# Side-chain replacements in an antibody Fv against thiamine-phosphate synthase

The target was thiamine-phosphate synthase from Chloroflexota.

Target sequence: MLKRKNFPNKILCLITDTKIKNKKETLNIIENSVSSGFNMIQLREKHMSSLELLDFGRKIQKIINNRALFIINDRVDIAMALKSDGIHLGEKSIPINLVKNLLGKEFLIGKSIHQVDSSLSIYESLINYWILGPIYKTLSHPNSKPIGLTPISELKKISKTPIIGIGGINENNSKDVIKKGCSGVAVKRYILESQKIHDDTKLIMKSIT

Starting Fv, with VH and VL each numbered sequentially: VH: QVQLLESGAELARPGASVKLSCKASGYTFTDHGIQWVRQRPGQGLEWIGAISPYNGVTRYSQKFKGKATLTADTSSSTASMQLSSLASEDSAVYYCARVNKTMDYWGQGTSVTVSS VL: DIQMTQSPSSLSASLGGKVTITCKANQDIKEVLAWYQHKPGKGPRLLIYYASTLQSGISSRFSGSGSGRDYSFSISNLEPEDAATYYCLQYTKLPHTFGGGTKLEIK

The two are predicted to dock like this:
């Protein structure tokens, strides 16, 4: 058992985007997703005010009901107020040492990366997981060049920290992401735009396990 | 054109401190890590530590904890290393290097001489 | 710490010749190894990374190979400018560690 707080062996993460589905629809999608096997939910709503994000986060947290890890993107204050399971840091988030001082040891910390080099070794033992992408072409970032599968194996050579793949991932390509060394996948549109959340969740779960 | 320009030679007495600088140009300073390496006279290369200029996160070789302090100033595109409590064994040439995959561009080195 | 044993510590070779330098790690470094050229008064120059990939702008006279713990570096068709000290570097784990160096003289 790792010393990190209850981190699953395989991660299936849903990332919110209320520009794709409104708040009410998103809450329903989260309920169906967690009931079907999603074990991590990341609240990522950069356009929401602090109060709006807090209120939405409380509703999500109630729906999750401890059945999945609840991660707040970027907003340390919201993560603290909700007592979420963790926080996810992007390139423009405050420095990790300040985050650890504010949140303490109990919070899981994730970090986004888009390329792999030896400077990432400074984060080893400071974070609980990477999110690496975009692996494949995605409508969420139509002008971004996908990084492909090779960076996954490169990161595995310099880090022991679990890797979650993101970007254009679905039931047909997630197995390759796991085979290259990821411990899980994160999806946004695949589930948010799904007409059959339960079926799509089963398909992607089978693909990653 | 990527360039790292290090500060000039330092002559110091035992117990003093010195601050070495490394000014980057030809690329976006905050996009790449900076690492520091030394070479004592007649010796090989020795890794000291690393800093992320974007957010100031540092790591040090155990040998250099308490001896070296790494900082970065994004407004001047300058990485710095302070060496404290200098002793004769700290006499060396000190290099800074940019990271892309690994250390790809290096400064010319700064000589530090500690005379007793 | 990962220890890198570099051999030989020095060598001499003739113009147009070929030399081979080796590095052995005390544990698997997964090909996360670089080769550097270092001349007095200058900063080191990256030649090869990931054991065998040439850095942009570096002559194909330089080559690297190896896996696991055992790595080799070669210079073919030696030129006067190749006189230098050469170092391997593992960068799979902190602290990053260098080999002891190989001083190459050109006759």
């Amino acid at each position: 058992m790792l010393k990190r707080k209850n981190f699953p062996n395989k991660i299936l993460c849903l990332i919110t985007d209320t520009k794709i589905k409104n708040k009410k629809e998103t809450l329903n999608i989260i309920e169906n997703s967690v009931s079907s096997g999603f074990n991590m939910i990341q609240l990522r709503e950069k356009h929401m005010s602090s109060l709006e994000l807090l209120d939405f986060g409380r509703k999500i947290q109630k729906i999750i009901n401890n059945r999945a890890l609840f991660i707040i993107n970027d907003r340390v204050d919201i993560a603290m107020a909700l007592k979420s399971d963790g926080i996810h840091l992007g390139e423009k988030s405050i420095p990790i040492n300040l985050v650890k001082n504010l949140l303490g040891k109990e919070f899981l910390i994730g970090k986004s990366i888009h390329q792999v080099d030896s400077s990432l070794s400074i984060y080893e033992s400071l974070i609980n997981y990477w999110i690496l992408g975009p692996i494949y072409k995605t409508l969420s970032h139509p002008n971004s060049k996908p990084i492909g599968l090779t960076p996954i194996s490169e990161l595995k050579k310099i880090s022991k920290t679990p890797i979650i793949g993101i970007g254009g991932i679905n039931e047909n390509n997630s197995k390759d992401v796991i085979k290259k060394g990821c411990s899980g996948v994160a999806v946004k549109r695949y589930i948010l735009e799904s007409q059959k959340i339960h079926d799509d969740t089963k398909l992607i779960m089978k693909s990653i396990t | 054109q990527v360039q790292l320009l290090e500060s000039g030679a330092e002559l110091a007495r035992p117990g003093a401190s010195v601050k070495l600088s490394c000014k980057a140009s030809g690329y976006t300073f905050t996009d790449h890590g900076i690492q520091w390496v030394r070479q004592r006279p007649g010796q090989g290369l020795e890794w000291i530590g690393a800093i992320s200029p974007y957010n100031g996160v540092t790591r040090y070789s155990q040998k250099f904890k308490g001896k070296a302090t790494l900082t970065a100033d994004t407004s001047s595109s300058t990485a710095s290393m302070q060496l404290s409590s200098l002793a004769s064994e700290d006499s060396a040439v000190y290099y800074c290097a940019r990271v892309n995959k690994t250390m790809d561009y290096w400064g010319q080195g700064t000589s530090v001489t500690v005379s007793s | 710490d990962i220890q890198m044993t570099q051999s030989p510590s020095s060598l001499s070779a003739s113009l147009g010749g070929k030399v081979t330098i080796t590095c052995k790690a005390n544990q698997d470094i997964k090909e996360v190894l670089a080769w550097y050229q270092h001349k007095p008064g200058k900063g080191p120059r990256l030649l090869i990374y990931y054991a065998s990939t040439l850095q942009s702008g570096i002559s194909s006279r330089f080559s690297g190979s190896g896996s696991g713990r055992d790595y080799s570096f070669s210079i073919s068709n030696l030129e006067p400018e190749d006189a230098a000290t050469y170092y391997c570097l593992q960068y799979t784990k902190l602290p990053h560690t260098f080999g002891g160096g190989t001083k190459l003289e050109i006759k």

All structures and binding effects described here, however reasonable they seem, were computed and not measured.

## Design 1: VL V32G

We began with the starting Fv as the reference and a single replacement in CDR-L1, VL V32G. By the model, this design was less likely to bind.

The valine had rested against K157 and I158 on a target helix. With glycine, the model could not settle on a reliable binding arrangement, so there were no new contacts to examine. Glycine removes the side chain and loosens the backbone, and either effect could have mattered. The starting Fv remained the reference.

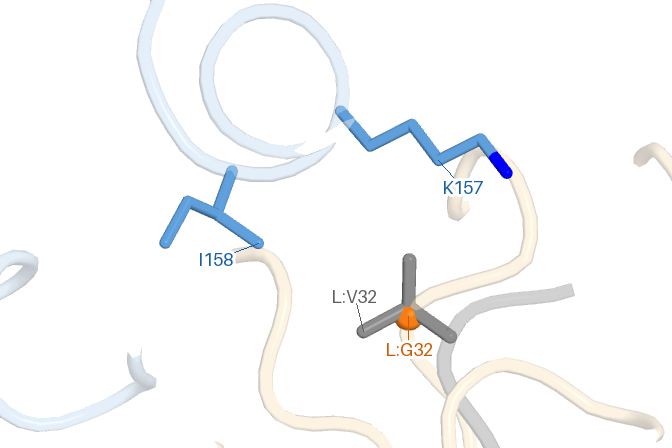
VL V32G beside target K157 and I158, with the old side chain in gray, the new in orange and target residues in blue, as in all close-ups. These views use one predicted model apiece and draw its polar contacts as dashes; a bond that most other predictions lack is treated as absent in the text.

## Design 2: VH Q35T, N55Y and V57I

Three replacements came together, VH Q35T in CDR-H1 and VH N55Y and V57I in CDR-H2. The combination was expected to enhance affinity.

VH Q35 had only grazed target S118, and threonine made no lasting contact. VH N55 had leaned on target P95 and hydrogen-bonded to Y123; the tyrosine lay against both and hydrogen-bonded to target K111. At VH 57, isoleucine extended the valine's contact with target I122 to I96, Y123 and L126.

Nearby, VH A50 met target I122 and VH S52 gained a hydrogen bond to target Y123, while VH Y54 let go of target E91. Broader coverage of this hydrophobic patch may have helped, but no single replacement could take the credit. All three entered the new reference.

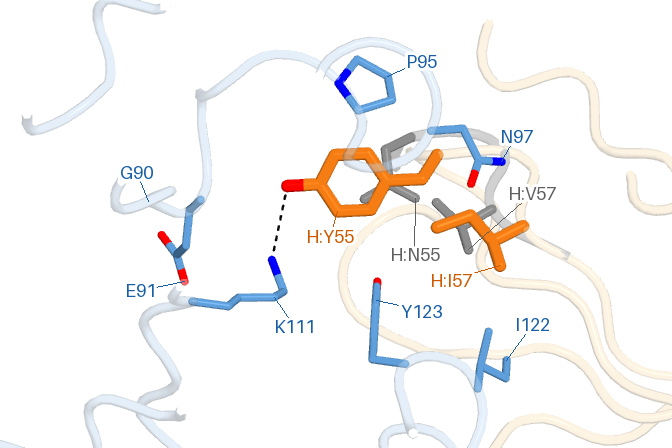
VH N55Y and V57I with target residues including P95, K111, I122 and Y123.

## Design 3: VH Y55D

Next, the new tyrosine gave way to aspartate, VH Y55D, a replacement computed to be favorable.

The smaller side chain still touched target P95 and Y123, and its hydrogen bond went to Y123 instead of K111. VH Y54 recovered its contact with target E91, including the hydrogen bond to its backbone, and VH I57 traded target L126 for N97. An aromatic ring was evidently unnecessary here. A compact carboxylate probably suited a site offering a tyrosine hydroxyl and a nearby lysine. This design became the reference.

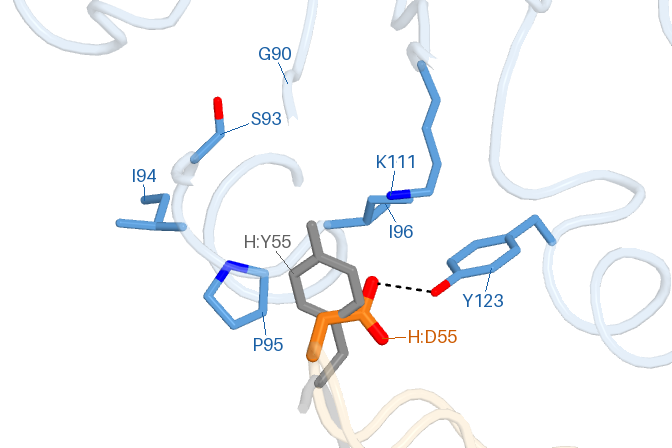
VH Y55D among target residues including P95, I96, K111 and Y123.

## Design 4: VH I57V

VH I57V restored the starting residue at this CDR-H2 position and left predicted affinity essentially unchanged.

Isoleucine had touched target I96, N97 and Y123, whereas valine touched I122 and Y123. Either branched hydrophobic side chain could apparently find partners in this patch, so the extra carbon counted for little in this background. The reference kept isoleucine.

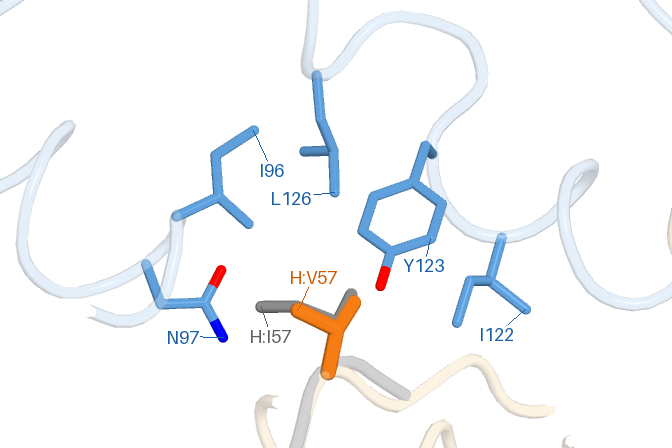
VH I57V near target I96, N97, I122, Y123 and L126.

## Design 5: VH G33D, VL Y50F and VL T92P

This design combined VH G33D in CDR-H1, VL Y50F in CDR-L2 and VL T92P in CDR-L3. It was far less likely to bind, by the model.

In the reference, VH G33 sat just within reach of target S119, VL Y50 lay against target E154, and VL T92 hydrogen-bonded to the backbone of target K157. The new design yielded no trustworthy complex. Aspartate might have crowded the space beside the glycine, phenylalanine lacks tyrosine's hydroxyl, and proline both removes threonine's hydrogen-bond donors and constrains the loop. These possibilities could not be separated, and none of the replacements was kept.

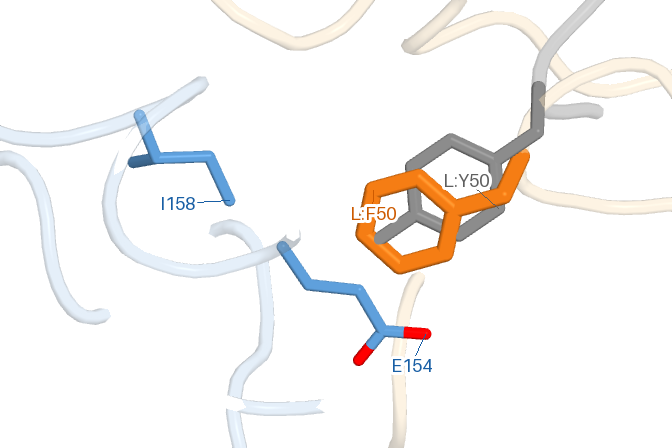
VL Y50F beside target E154 and I158.

## Design 6: VH S52I

Back in CDR-H2, VH S52I was expected to enhance affinity greatly.

Serine had offered a hydrogen bond to target Y123. Isoleucine gave that up and nestled against S119, I122 and Y123, along one face of a target helix. Burying this largely nonpolar surface was probably worth more than the lost bond.

The neighbors adjusted too. VH D55 left target P95 for I96, hydrogen-bonded to its backbone, and formed a main-chain hydrogen bond with target N97. VH Y54 and I57 lost some contact with target E91 and N97, respectively. Part of the benefit may therefore have come from reseating the loop. This design became the reference.

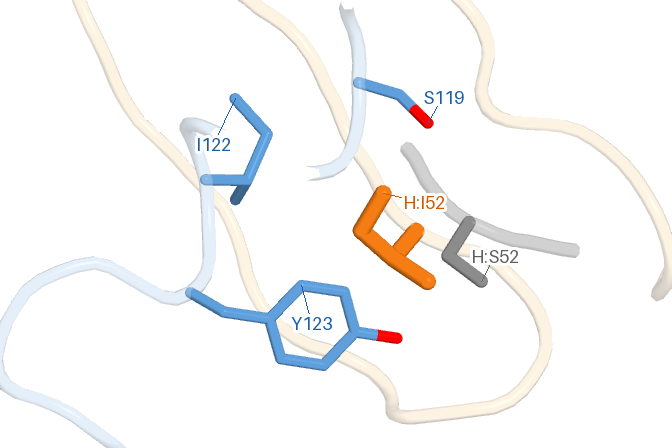
VH S52I against target S119, I122 and Y123.

## Design 7: VH I52D, VH D55E and VL Y91F

VH I52D and D55E in CDR-H2 were joined by VL Y91F in CDR-L3. Together they were computed to be unfavorable.

Aspartate at VH 52 hydrogen-bonded to target Y123 but lost the isoleucine's nonpolar contacts. At VH 55, glutamate preserved much of what aspartate had in the reference, including a salt bridge with target K111 and hydrogen bonds to Y123 and the I96 backbone, though it lost the main-chain bond to N97. VL F91 rested against target S118 just as the tyrosine had.

The contacts made VH 52 the likeliest culprit, but this design alone could not establish that. The reference stood.

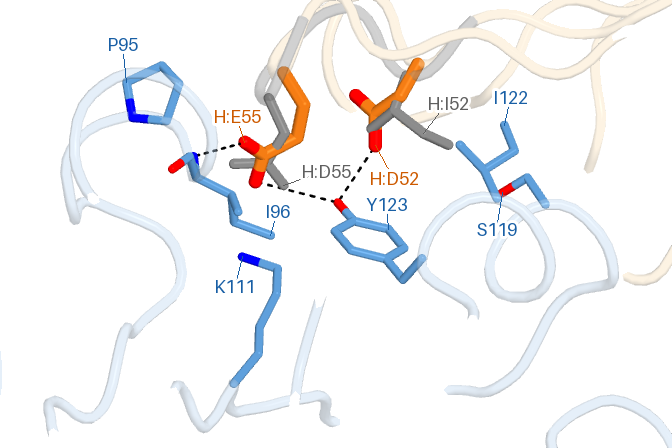
VH D55E and I52D with target P95, I96, K111, S119, I122 and Y123.

## Design 8: VH D55M

With VH D55M alone, the model predicted a large reduction in affinity.

Methionine fitted among target P95, I96, K111 and Y123, so there was no shortage of contact. What disappeared was the polar network: the salt bridge to K111 and the hydrogen bonds to I96, N97 and Y123. VH Y54 also lost its bond to the target E91 backbone. Although close to the hydrophobic patch, this position seemed to need a side chain that could satisfy the target's polar groups. Aspartate stayed.

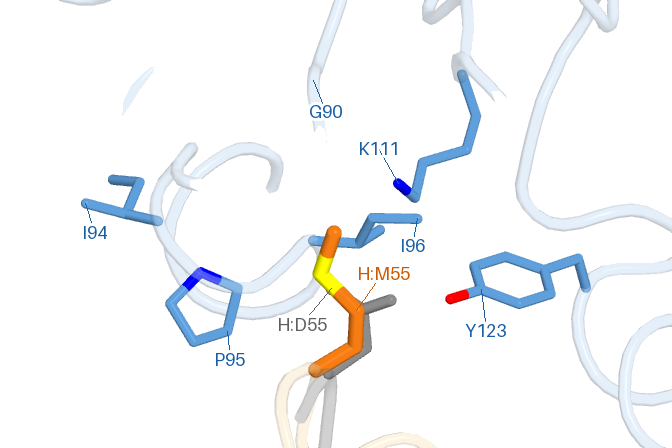
VH D55M among target residues including P95, I96, K111 and Y123.

## Design 9: VH G56P

One position along CDR-H2, VH G56P was computed to be about neutral.

Glycine had only brushed target N97, whereas the proline's backbone hydrogen-bonded to it. In exchange, VH D55 lost its main-chain bond to N97 and its salt bridge with target K111, and VH Y54 lost its bond to the target E91 backbone. The new bond and a stiffer loop may have offset those losses. The result also suggested that the salt bridge was not indispensable by itself. The reference retained glycine.

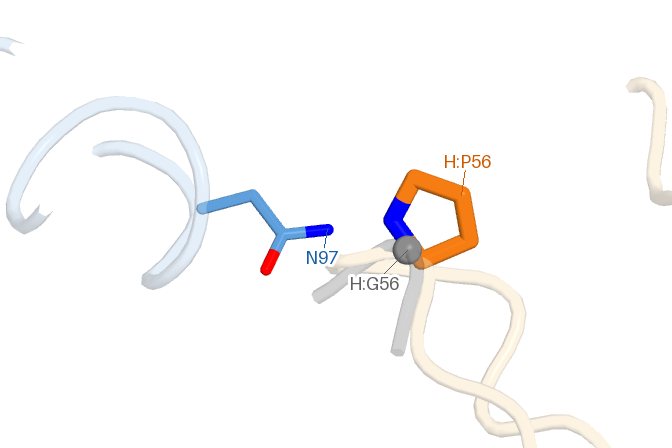
VH G56P beside target N97.

## Design 10: VH I52D

Here VH I52D appeared on its own, and it was expected to reduce affinity sharply.

Aspartate touched and hydrogen-bonded to target Y123 but gave up S119 and I122. VH D55 slipped back toward target P95, losing its hold on I96 and N97, which largely undid the rearrangement of design 6. Both serine and aspartate had now bonded to Y123, and both had fared much worse than isoleucine, pointing to nonpolar bulk as the need here.

The penalty was larger than in design 7, so the companion replacements there may have softened it. The reference was unchanged.

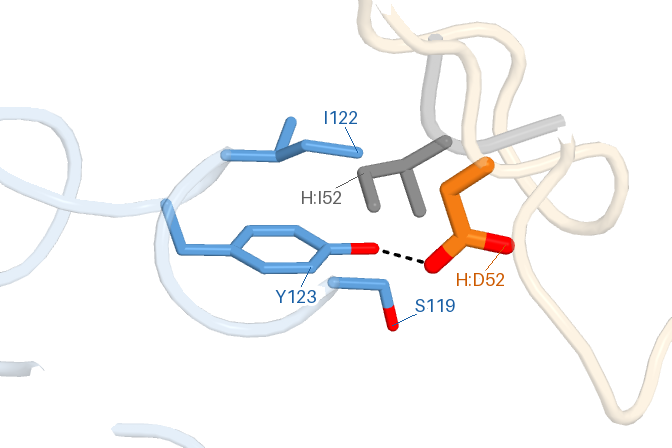
VH I52D facing target S119, I122 and Y123.

## Design 11: VL V32D

In CDR-L1, VL V32D made the Fv much less likely to bind, by the model.

Valine had leaned against target K157, and aspartate formed a salt bridge with it. Meanwhile, VL T92 lost its hydrogen bond to the backbone of that same lysine. The new charge pair presumably could not repay this loss and the cost of stripping water from a carboxylate. A lysine has a long nonpolar stem, and valine may have been serving that part of it. Valine was retained.

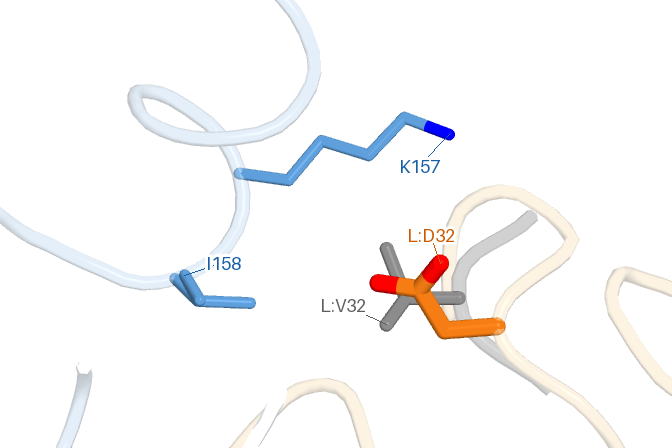
VL V32D beside target K157 and I158.

## Design 12: VL L94F

VL L94F put an aromatic ring in CDR-L3 and was computed to be unfavorable.

Phenylalanine touched the same target residues as leucine, S121 and I122, and the differences lay elsewhere. VH A50 lost target I122, and VH D55 lost its hydrogen bonds to the backbones of target I96 and N97. New contacts from VH I57 to those two residues, and a salt bridge from VL E31 to target K157, evidently did not compensate. The larger ring may have nudged the Fv out of its preferred seat. Leucine remained in the reference.

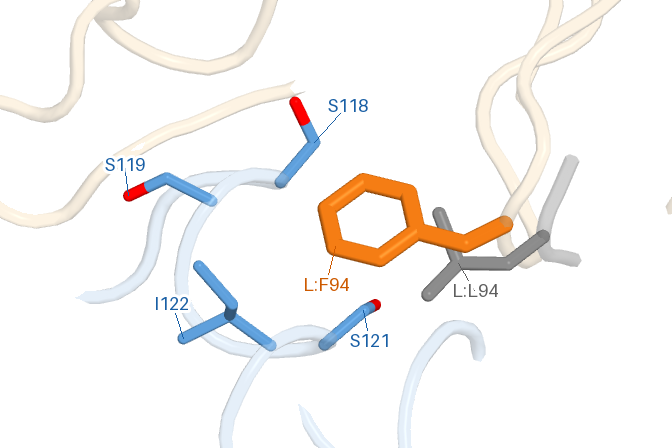
VL L94F near target S118, S119, S121 and I122.

## Design 13: VH G56S, VH T102L and VL V32M

VH G56S in CDR-H2, VH T102L in CDR-H3 and VL V32M in CDR-L1 arrived together, and the set was expected to reduce affinity.

The two VH positions stayed marginal, skimming target N97 and S118, respectively, both before and after. VL M32 reached target I158 as well as K157, and VL E31 gained a salt bridge to K157. However, VH D55 lost its main-chain bond to target N97, and VH V99 lost touch with target S118. These mixed changes did not clearly explain the result, and none of the replacements was carried forward.

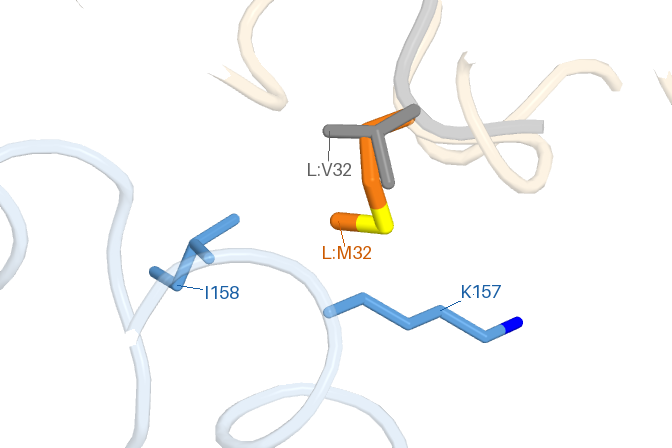
VL V32M beside target K157 and I158.

## Design 14: VH V99I

VH V99I, in CDR-H3, made no appreciable difference to how likely the Fv was to bind, by the model.

Valine had contacted target D117, S118 and S119. Isoleucine kept the serines but lost D117, while VH K101 gained a hydrogen bond to the backbone of target V116. This polar stretch apparently offered little reward for an extra carbon, and the reference stayed as it was.

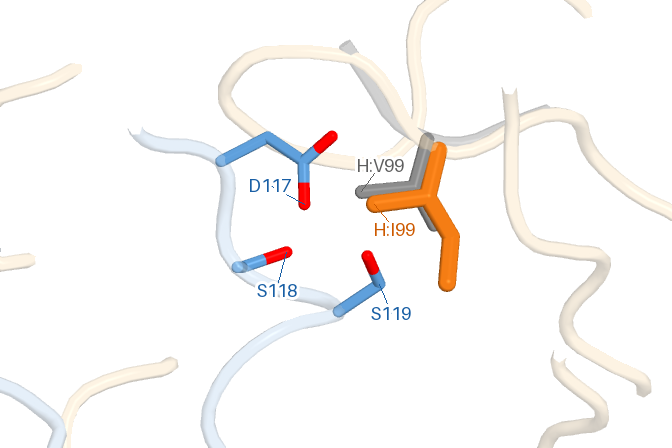
VH V99I with target D117, S118 and S119.

## What the predictions favored

The best Fv overall was design 6, which carried VH Q35T, S52I, N55D and V57I with VL unchanged. By the model, it was far more likely to bind than the starting Fv, and its interface was predicted with confidence.

Its sequence: VH: QVQLLESGAELARPGASVKLSCKASGYTFTDHGITWVRQRPGQGLEWIGAIIPYDGITRYSQKFKGKATLTADTSSSTASMQLSSLASEDSAVYYCARVNKTMDYWGQGTSVTVSS VL: DIQMTQSPSSLSASLGGKVTITCKANQDIKEVLAWYQHKPGKGPRLLIYYASTLQSGISSRFSGSGSGRDYSFSISNLEPEDAATYYCLQYTKLPHTFGGGTKLEIK

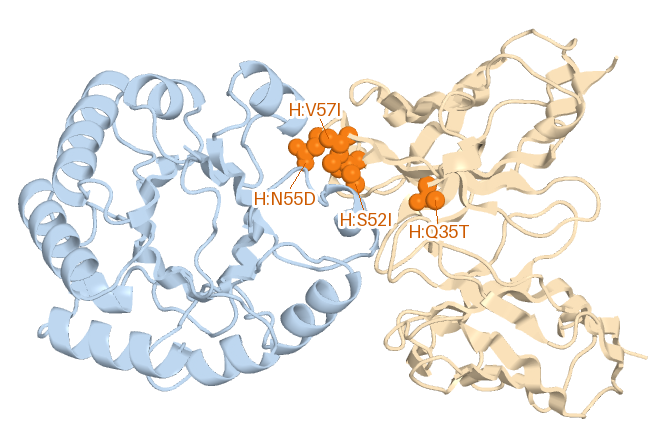
The whole final complex, with the target in pale blue, the Fv in pale orange and side chains that differ from the start as orange spheres.

Above all, the predictions favored nonpolar cover for the target helix bearing S119, I122 and Y123. Isoleucine at VH 52 was the clearest gain, supported by VH A50, isoleucine or valine at VH 57, and VL L94. Beside this patch, they favored a compact acidic residue at VH 55, where aspartate engaged target K111, Y123 and the I96 and N97 backbone. Against target K157, they favored the small hydrophobic VL V32.

Other contacts were never varied on their own, so their importance remained uncertain. VH Y54 bonded to the backbone of target E91 and S93, VH R59 to that of I122 and E124, and VL T92 to that of K157. VH K101 bonded to target S118 and formed a salt bridge with E154, while VL Y91 and Y50 lay against those two residues, respectively.

The predictions argued against serine or aspartate at VH 52, methionine or tyrosine in place of aspartate at VH 55, glycine or aspartate at VL 32, and phenylalanine at VL 94. On this target, they favored matching each side chain to its local surface, and an added salt bridge or a bulkier group was no guarantee of a gain.